# An antibody Fv against secondary thiamine-phosphate synthase enzyme

Our target was a bacterial secondary thiamine-phosphate synthase enzyme: MVLVSAMHITAGIWVNDAEDGLIADIDDWLEKLAPFRRDYRHHRTGETNGDAHLKSLLVHHEVIIPVTAGKLDFGPWQEVYYAEFDGRRPKRVIIKAMGE

We started from this Fv, numbered sequentially along each chain: VH: QVQLQQSGPRLVRPSQTLSLTCAISGDSLDRRPAINSWIRQSPSRGLEWLGRTFTGFIPRDDYAVSVKSRITVNPDTSRNQFTLQLNSVTPEDTALYYCARREFGPGPSVPDKHYWGQGTLVTVSS VL: QSALTQPASVSGSPGQSITISCTGTSSDVLDLNTASWYQQHPDKAPKVLLYEVSKRPSGVSSRFSGSKSGNTASLTISGLQAEDQADYHCSSLINHKIQVFGGGTKLTVL

Backbone model:
Amino acid sequence: MVLVSAMHITAGIWVNDAEDGLIADIDDWLEKLAPFRRDYRHHRTGETNGDAHLKSLLVHHEVIIPVTAGKLDFGPWQEVYYAEFDGRRPKRVIIKAMGE
Amino acid sequence: QVQLQQSGPRLVRPSQTLSLTCAISGDSLDRRPAINSWIRQSPSRGLEWLGRTFTGFIPRDDYAVSVKSRITVNPDTSRNQFTLQLNSVTPEDTALYYCARREFGPGPSVPDKHYWGQGTLVTVSS
Amino acid sequence: QSALTQPASVSGSPGQSITISCTGTSSDVLDLNTASWYQQHPDKAPKVLLYEVSKRPSGVSSRFSGSKSGNTASLTISGLQAEDQADYHCSSLINHKIQVFGGGTKLTVL
């Protein structure tokens, strides 16, 4: 199996359909749930990215993908995506194969 | 009042890298989920889509198979622009190059907005 | 070699309706639900007339309408006007990711 992990608390990894309209719907949905605002309590630390932390919590930072017959085993319309909620910082993504 | 303004060289030598810039005025590159594309046009091939970058929370790039090994499309939010880099050009890359942007509406009753740059004629020759 | 086939030219008289076809040649991977239509006057950038088969951007006349059936998308121009004389391009996506264009259709208004 393969682990894909975003190694930052303002990014995420998710699996869904790659359709352009759906990706736009997801963007709008996330913004509605955790809108950009200047007055999050987290901003007392000098940050401006409170919404990014909340968005990444909803998306989560990792997925595990099965490997079958030496290939990534995706169901219909499944693709792996990186989500970026605060692009002002360098971030790592780790891809690790596990098992025999 | 959104406009796309293209810039870049008009003459490029074979084997060099073609670099073009598309600057967005009147709005931010990342304000709405959007697709930012490069398309070229020549008499022999007509309109040919080269690639795109999706700007939003889920950034992604897609490229035409014919150029996939040589192309990069990069967003630059700090300069409010996106760029095309096409490596190892040949005279067959001579074309009129356009940038285009599709901004998704905030809901199903609001149409998407579409913009095209003015075009940049690029000649690849010795 | 385009995956989308358009007629090379069509003509019509003012006031008539005309239809331009856009037929997929590789239907297993081509998604005509994403069909788009562009108008291009000489020496101008293309302008989007329709996207996702039949959706019109703001400012595009309701004289332009779109449909699809099977592996063919169609652009219909009603009430043909002299300024409609232009090149018309269709496009669609392969695998939701790769955009392809048809060869274009030159419309002559008599």

Every structure and binding effect here came from a prediction model, and none from a laboratory test.

## The loops around target D20, A24 and D27

The first candidate carried heavy-chain P33->H, and its predicted effect on binding was strongly negative. The proline, in CDR-H1, had rested against target A24 and D27 on a helix. The histidine version could not be placed reliably, so we could only suspect that a polar ring suited this spot poorly. The starting design remained the template, meaning the best design so far, from which the next candidate was made.

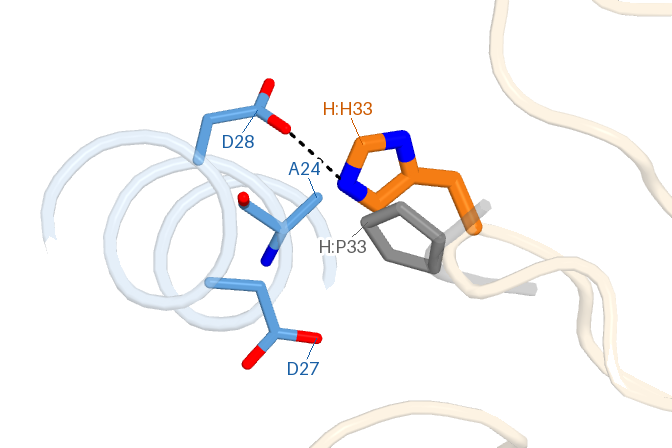
Heavy-chain P33->H beside target A24, D27 and D28, with the old side chain gray, the new one orange and target residues blue. In every panel, a dashed line is a polar contact in that particular model; the discussion ignores those that don't recur across predictions.

The model suggested that heavy-chain I58->T/F104->I with light-chain L93->H left affinity lower than before. Heavy-chain I58 had nestled among target W14, I23, I26 and Y81, heavy-chain F104 had covered target D20 and A24, and the leucine had only grazed that aspartate. No trustworthy complex emerged. A small, polar threonine in a hydrophobic patch was a plausible cause, though we could not separate the three replacements.

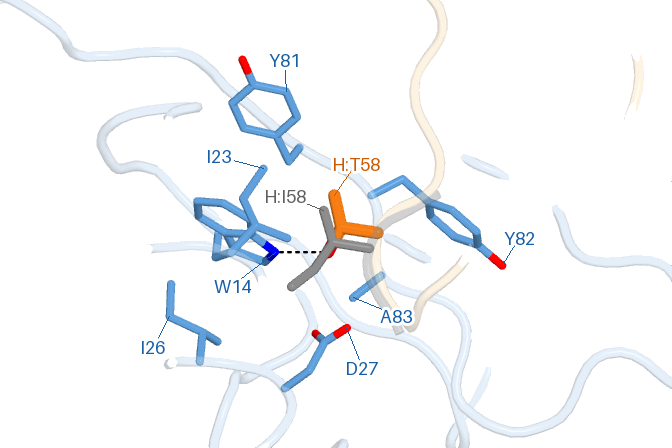
Heavy-chain I58->T among target W14, I23, I26 and Y81.

As long as heavy-chain P33->H/I35->L was included, the binder was expected to fall far short of the template. The isoleucine had leaned on target D20, close to the proline's stretch of helix. Again the binding arrangement was uncertain, and because the histidine had been so costly alone, we learned little about the leucine.

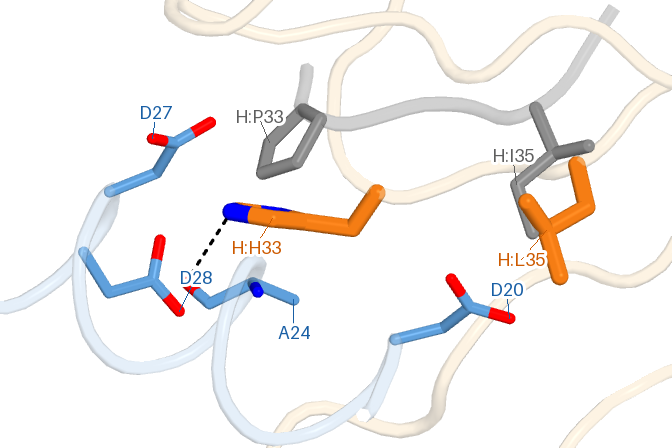
Heavy-chain P33->H/I35->L facing target D20, A24, D27 and D28.

Our comment on heavy-chain F57->Y was that it seemed not to matter for predicted binding. This CDR-H2 residue lay against target D27, K55 and F85, while its backbone hydrogen-bonded to target D27 and E84. Tyrosine preserved all that and added hydrogen bonds to target E31 and K55, although heavy-chain I58 lost touch with target I23. Perhaps the new bonds merely repaid the cost of displacing water. The template kept its phenylalanine.

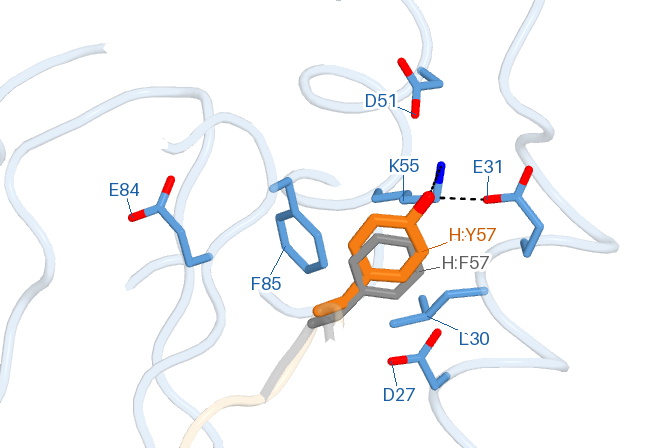
Heavy-chain F57->Y with target D27, E31, K55, E84 and F85.

With heavy-chain F54->M/F104->I and light-chain L93->F, computed affinity fell sharply. The two heavy-chain rings had together covered target D20, I23 and A24, whereas the leucine had hardly reached the target. Losing those flat surfaces may have loosened the fit against the helix, but we had no dependable structure to check, and the added light-chain bulk could also have mattered.

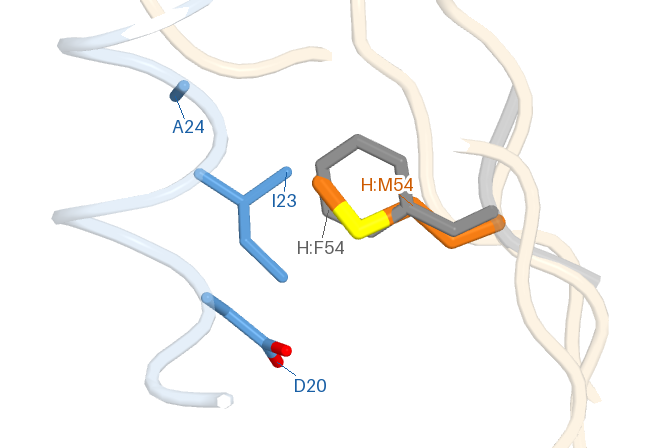
Heavy-chain F54->M near target D20, I23 and A24.

In terms of predicted binding, heavy-chain P33->F was an improvement over the template. Phenylalanine kept the contacts with target A24 and D27, reached target I23, and hydrogen-bonded to that aspartate through its backbone. Its neighbors responded too. Heavy-chain R31 met target F36 and formed a salt bridge with target D51, albeit near the like charge of target K55. Meanwhile heavy-chain F54 left the helix, and heavy-chain F57 lost its bond to target D27.

Histidine had also offered a ring here, so hydrophobic character probably made the difference. This candidate became the template.

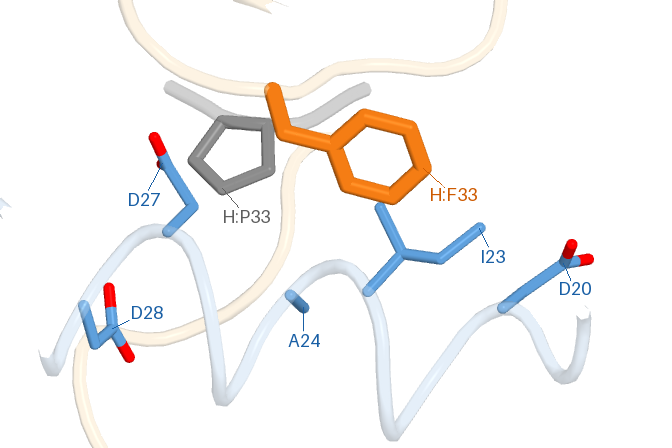
Heavy-chain P33->F against target I23, A24 and D27.

## The flanks at CDR-L3 and CDR-H1

The modelled effect of heavy-chain P108->G/H114->F with light-chain H96->R was neutral. Neither CDR-H3 position engaged the target consistently, before or after. In CDR-L3, arginine kept the histidine's contacts with target E19 and W77 and added a salt bridge to target D17. A positive charge was a natural match for that acidic loop, yet the combination brought no net gain and was not carried forward.

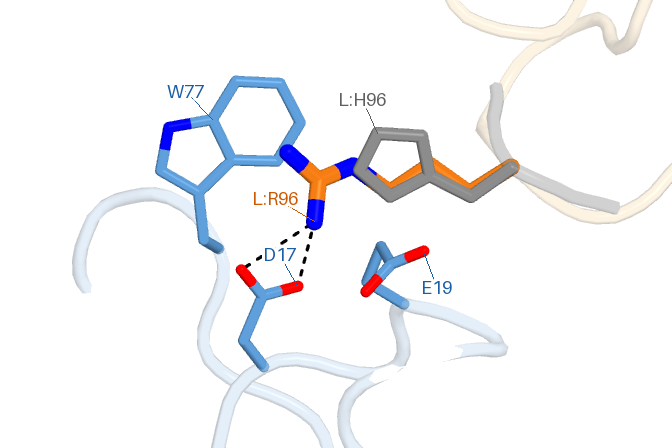
Light-chain H96->R beside target D17, E19 and W77.

The model suggested that heavy-chain D30->S/F33->I with light-chain H96->R left affinity where it was. Heavy-chain position 30 had no lasting contact either way, and the arginine again paired with target D17. Isoleucine sat on target A24, D27 and D28, and heavy-chain F54 returned to the helix, while heavy-chain R31 let go of the target. Another hydrophobic side chain thus seemed acceptable at heavy-chain position 33, at least in this company. The template stayed unchanged.

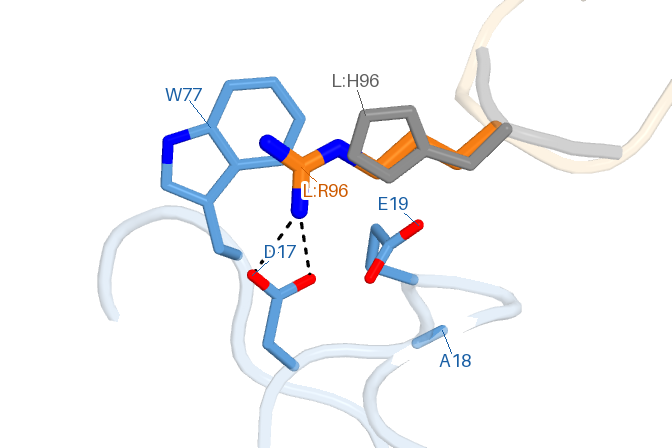
Light-chain H96->R with target D17, A18, E19 and W77.

As long as it carried heavy-chain R31->Y, the binder was predicted to underperform the template. The arginine had touched target F36 and paired with target D51, whereas the uncharged tyrosine found no stable partner. Heavy-chain R60 also lost a hydrogen bond to target Y81. The missing salt bridge may have contributed, but the previous candidate had shed it at no net cost, so it was probably only part of the story.

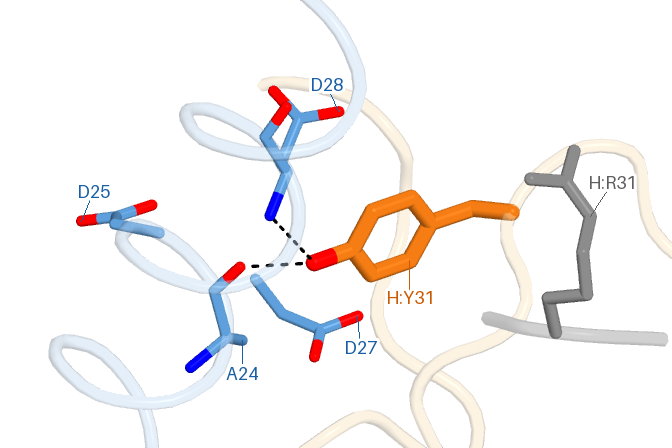
Heavy-chain R31->Y near target A24, D25, D27 and D28, with the old binder overlaid on the new pose.

The verdict on heavy-chain R31->K/G107->L with light-chain H96->Y was that it seemed to hurt predicted binding badly. Lysine kept the charge that had paired with target D51, but lacked arginine's flat, branched tip. Leucine added bulk where a flexible glycine had skimmed target D28, and tyrosine enlarged the ring that had met target E19 and W77. Without a credible complex, we could not assign the loss to any one replacement.

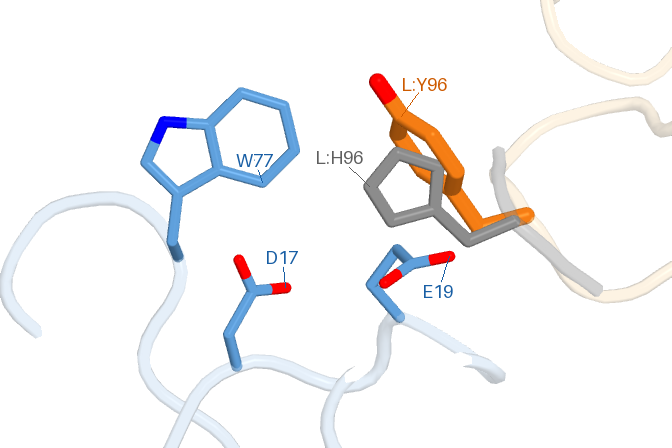
Light-chain H96->Y next to target D17, E19 and W77.

## CDR-H2 and the target strand

With heavy-chain R52->Y/F57->L, expected affinity dropped steeply. The arginine had formed a salt bridge with target D20, and in this template the phenylalanine had sat among target I23, I26, D27, L30 and F85. The model could not settle on a placement. Removing a charge partner while shrinking a hydrophobic anchor plausibly weakened the loop's hold.

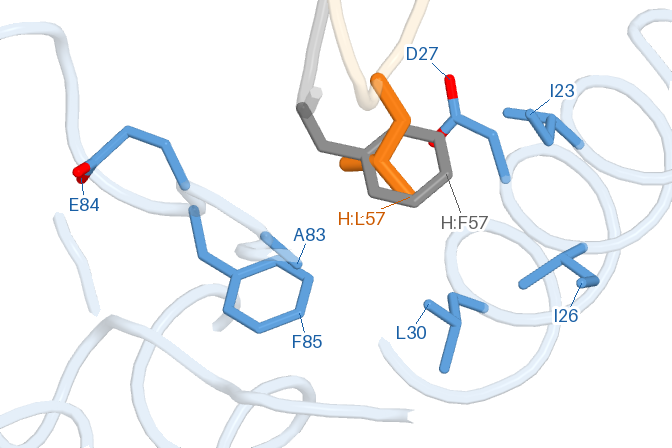
Heavy-chain F57->L among target I23, I26, D27, L30 and F85.

For modelled binding, heavy-chain P59->V/P106->R was a step up from the template. Heavy-chain P59 had simply touched Y82 on a target strand. Valine kept that contact, reached target E84, and formed a hydrogen bond between its own backbone and that of target Y82. Proline lacks an amide hydrogen to donate, so restoring one beside a strand offered an attractive explanation.

Heavy-chain F54 also regained target I23, and heavy-chain F57 recovered its bond to target D27 as heavy-chain F33 lost its own. The new arginine had no persistent contact where proline had brushed target D28, though its charge might have helped near this acidic surface. Both replacements entered the template.

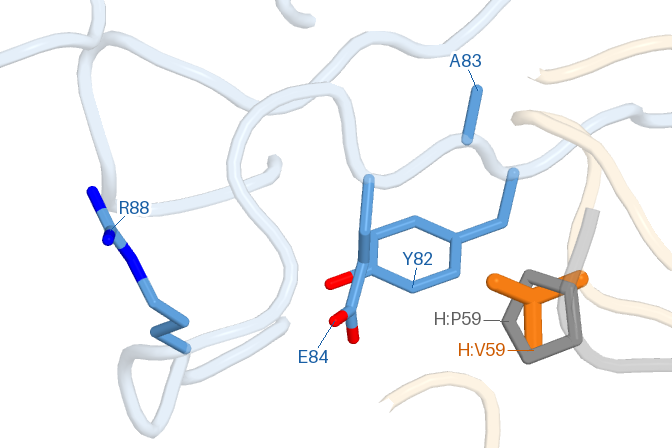
Heavy-chain P59->V alongside target Y82, A83, E84 and R88.

The computed effect of heavy-chain F57->K/I58->L was negative. Lysine made salt bridges with target D27 and E31 and kept the backbone bond to target E84. Leucine met target W14, I23 and Y81 just as isoleucine had, while heavy-chain V59 slipped off target E84. Since tyrosine had been tolerated at heavy-chain position 57, an aromatic ring there may have been worth more than salt bridges, although leucine's different shape remained a suspect.

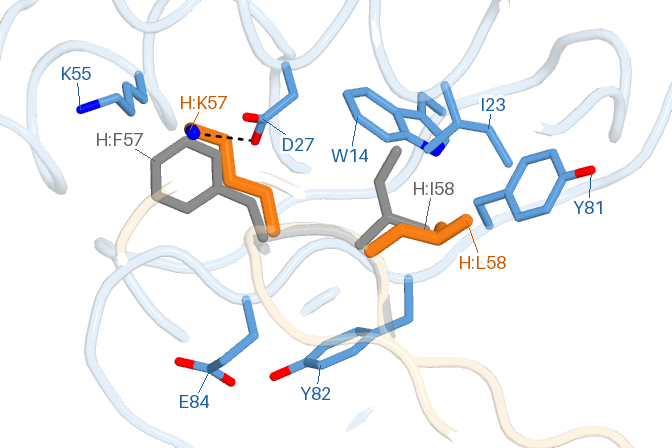
Heavy-chain F57->K/I58->L with target W14, I23, D27, K55, Y81 and E84.

## The acidic stretch from target D17 to D20

The model suggested that heavy-chain F104->Y with light-chain K55->R/H96->R left affinity higher than before. Tyrosine stayed on target D20 and A24 and extended to target G21. Light-chain position 55 had no regular partner before or after, and light-chain R96 made its familiar bridge to target D17. That bridge had appeared in two neutral candidates, which hinted at a role for the tyrosine without isolating it. All three replacements joined the template.

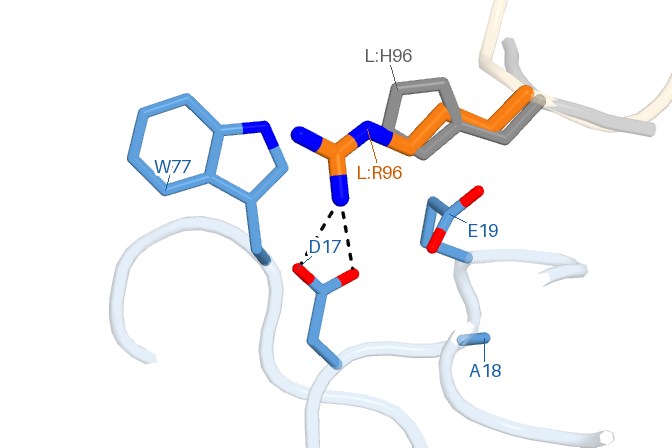
Light-chain H96->R facing target D17, A18, E19 and W77.

As long as heavy-chain R52->K/Y104->L and light-chain R96->G were included, the binder was expected to trail the template. Lysine preserved the salt bridge to target D20, but leucine scarcely reached the helix that tyrosine had covered. Glycine gave up target D17, E19 and W77 for a backbone hydrogen bond to target D20. Heavy-chain R60 traded target A18 and D20 for target E79, and heavy-chain D62 came near the like-charged target D20. Thinner packing and poorer charge pairing could both have contributed.

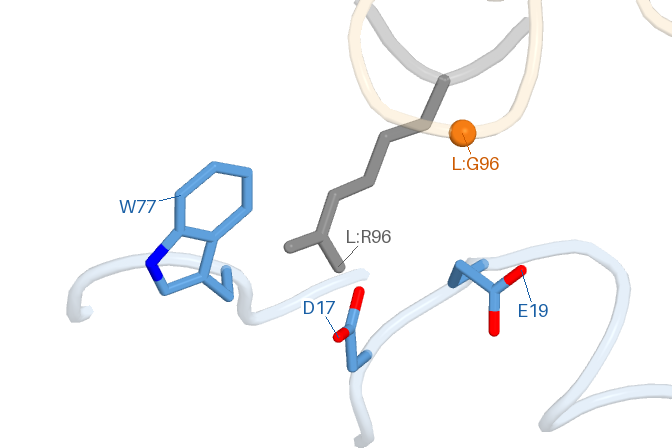
Light-chain R96->G beside target D17, E19 and W77.

## The whole interface

The best design carried heavy-chain P33->F/P59->V/F104->Y/P106->R and light-chain K55->R/H96->R. It was predicted to bind far better than the start, with moderate confidence in its interface.

Its sequence was: VH: QVQLQQSGPRLVRPSQTLSLTCAISGDSLDRRFAINSWIRQSPSRGLEWLGRTFTGFIVRDDYAVSVKSRITVNPDTSRNQFTLQLNSVTPEDTALYYCARREYGRGPSVPDKHYWGQGTLVTVSS VL: QSALTQPASVSGSPGQSITISCTGTSSDVLDLNTASWYQQHPDKAPKVLLYEVSRRPSGVSSRFSGSKSGNTASLTISGLQAEDQADYHCSSLINRKIQVFGGGTKLTVL

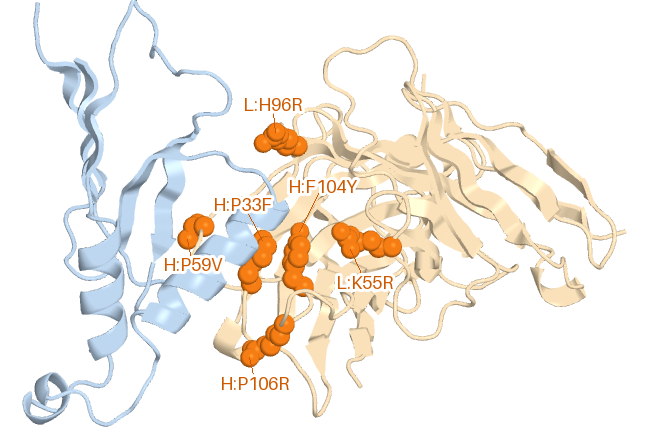
The final complex, with the target pale blue, the binder pale orange and the side chains that differ from the start as orange spheres.

So what did this target want? The predictions favored hydrophobic cover for its helix, with phenylalanine or perhaps isoleucine at heavy-chain position 33 and aromatic rings at heavy-chain positions 54 and 104. Along its strand, they favored an aromatic residue at heavy-chain position 57, isoleucine at 58, and a residue such as valine at 59 with a backbone free to hydrogen-bond.

Positive charges surrounded that core in the best model. Heavy-chain R32 paired with target D27 and D28, heavy-chain R52 and R60 with target D20, and light-chain R96 and K97 with target D17 and E79, respectively.

The predictions argued against histidine at heavy-chain position 33 and tyrosine at 31. Less directly, since those replacements came in groups, they disfavored trading the core's rings or isoleucine for smaller or more polar side chains, even when new salt bridges appeared.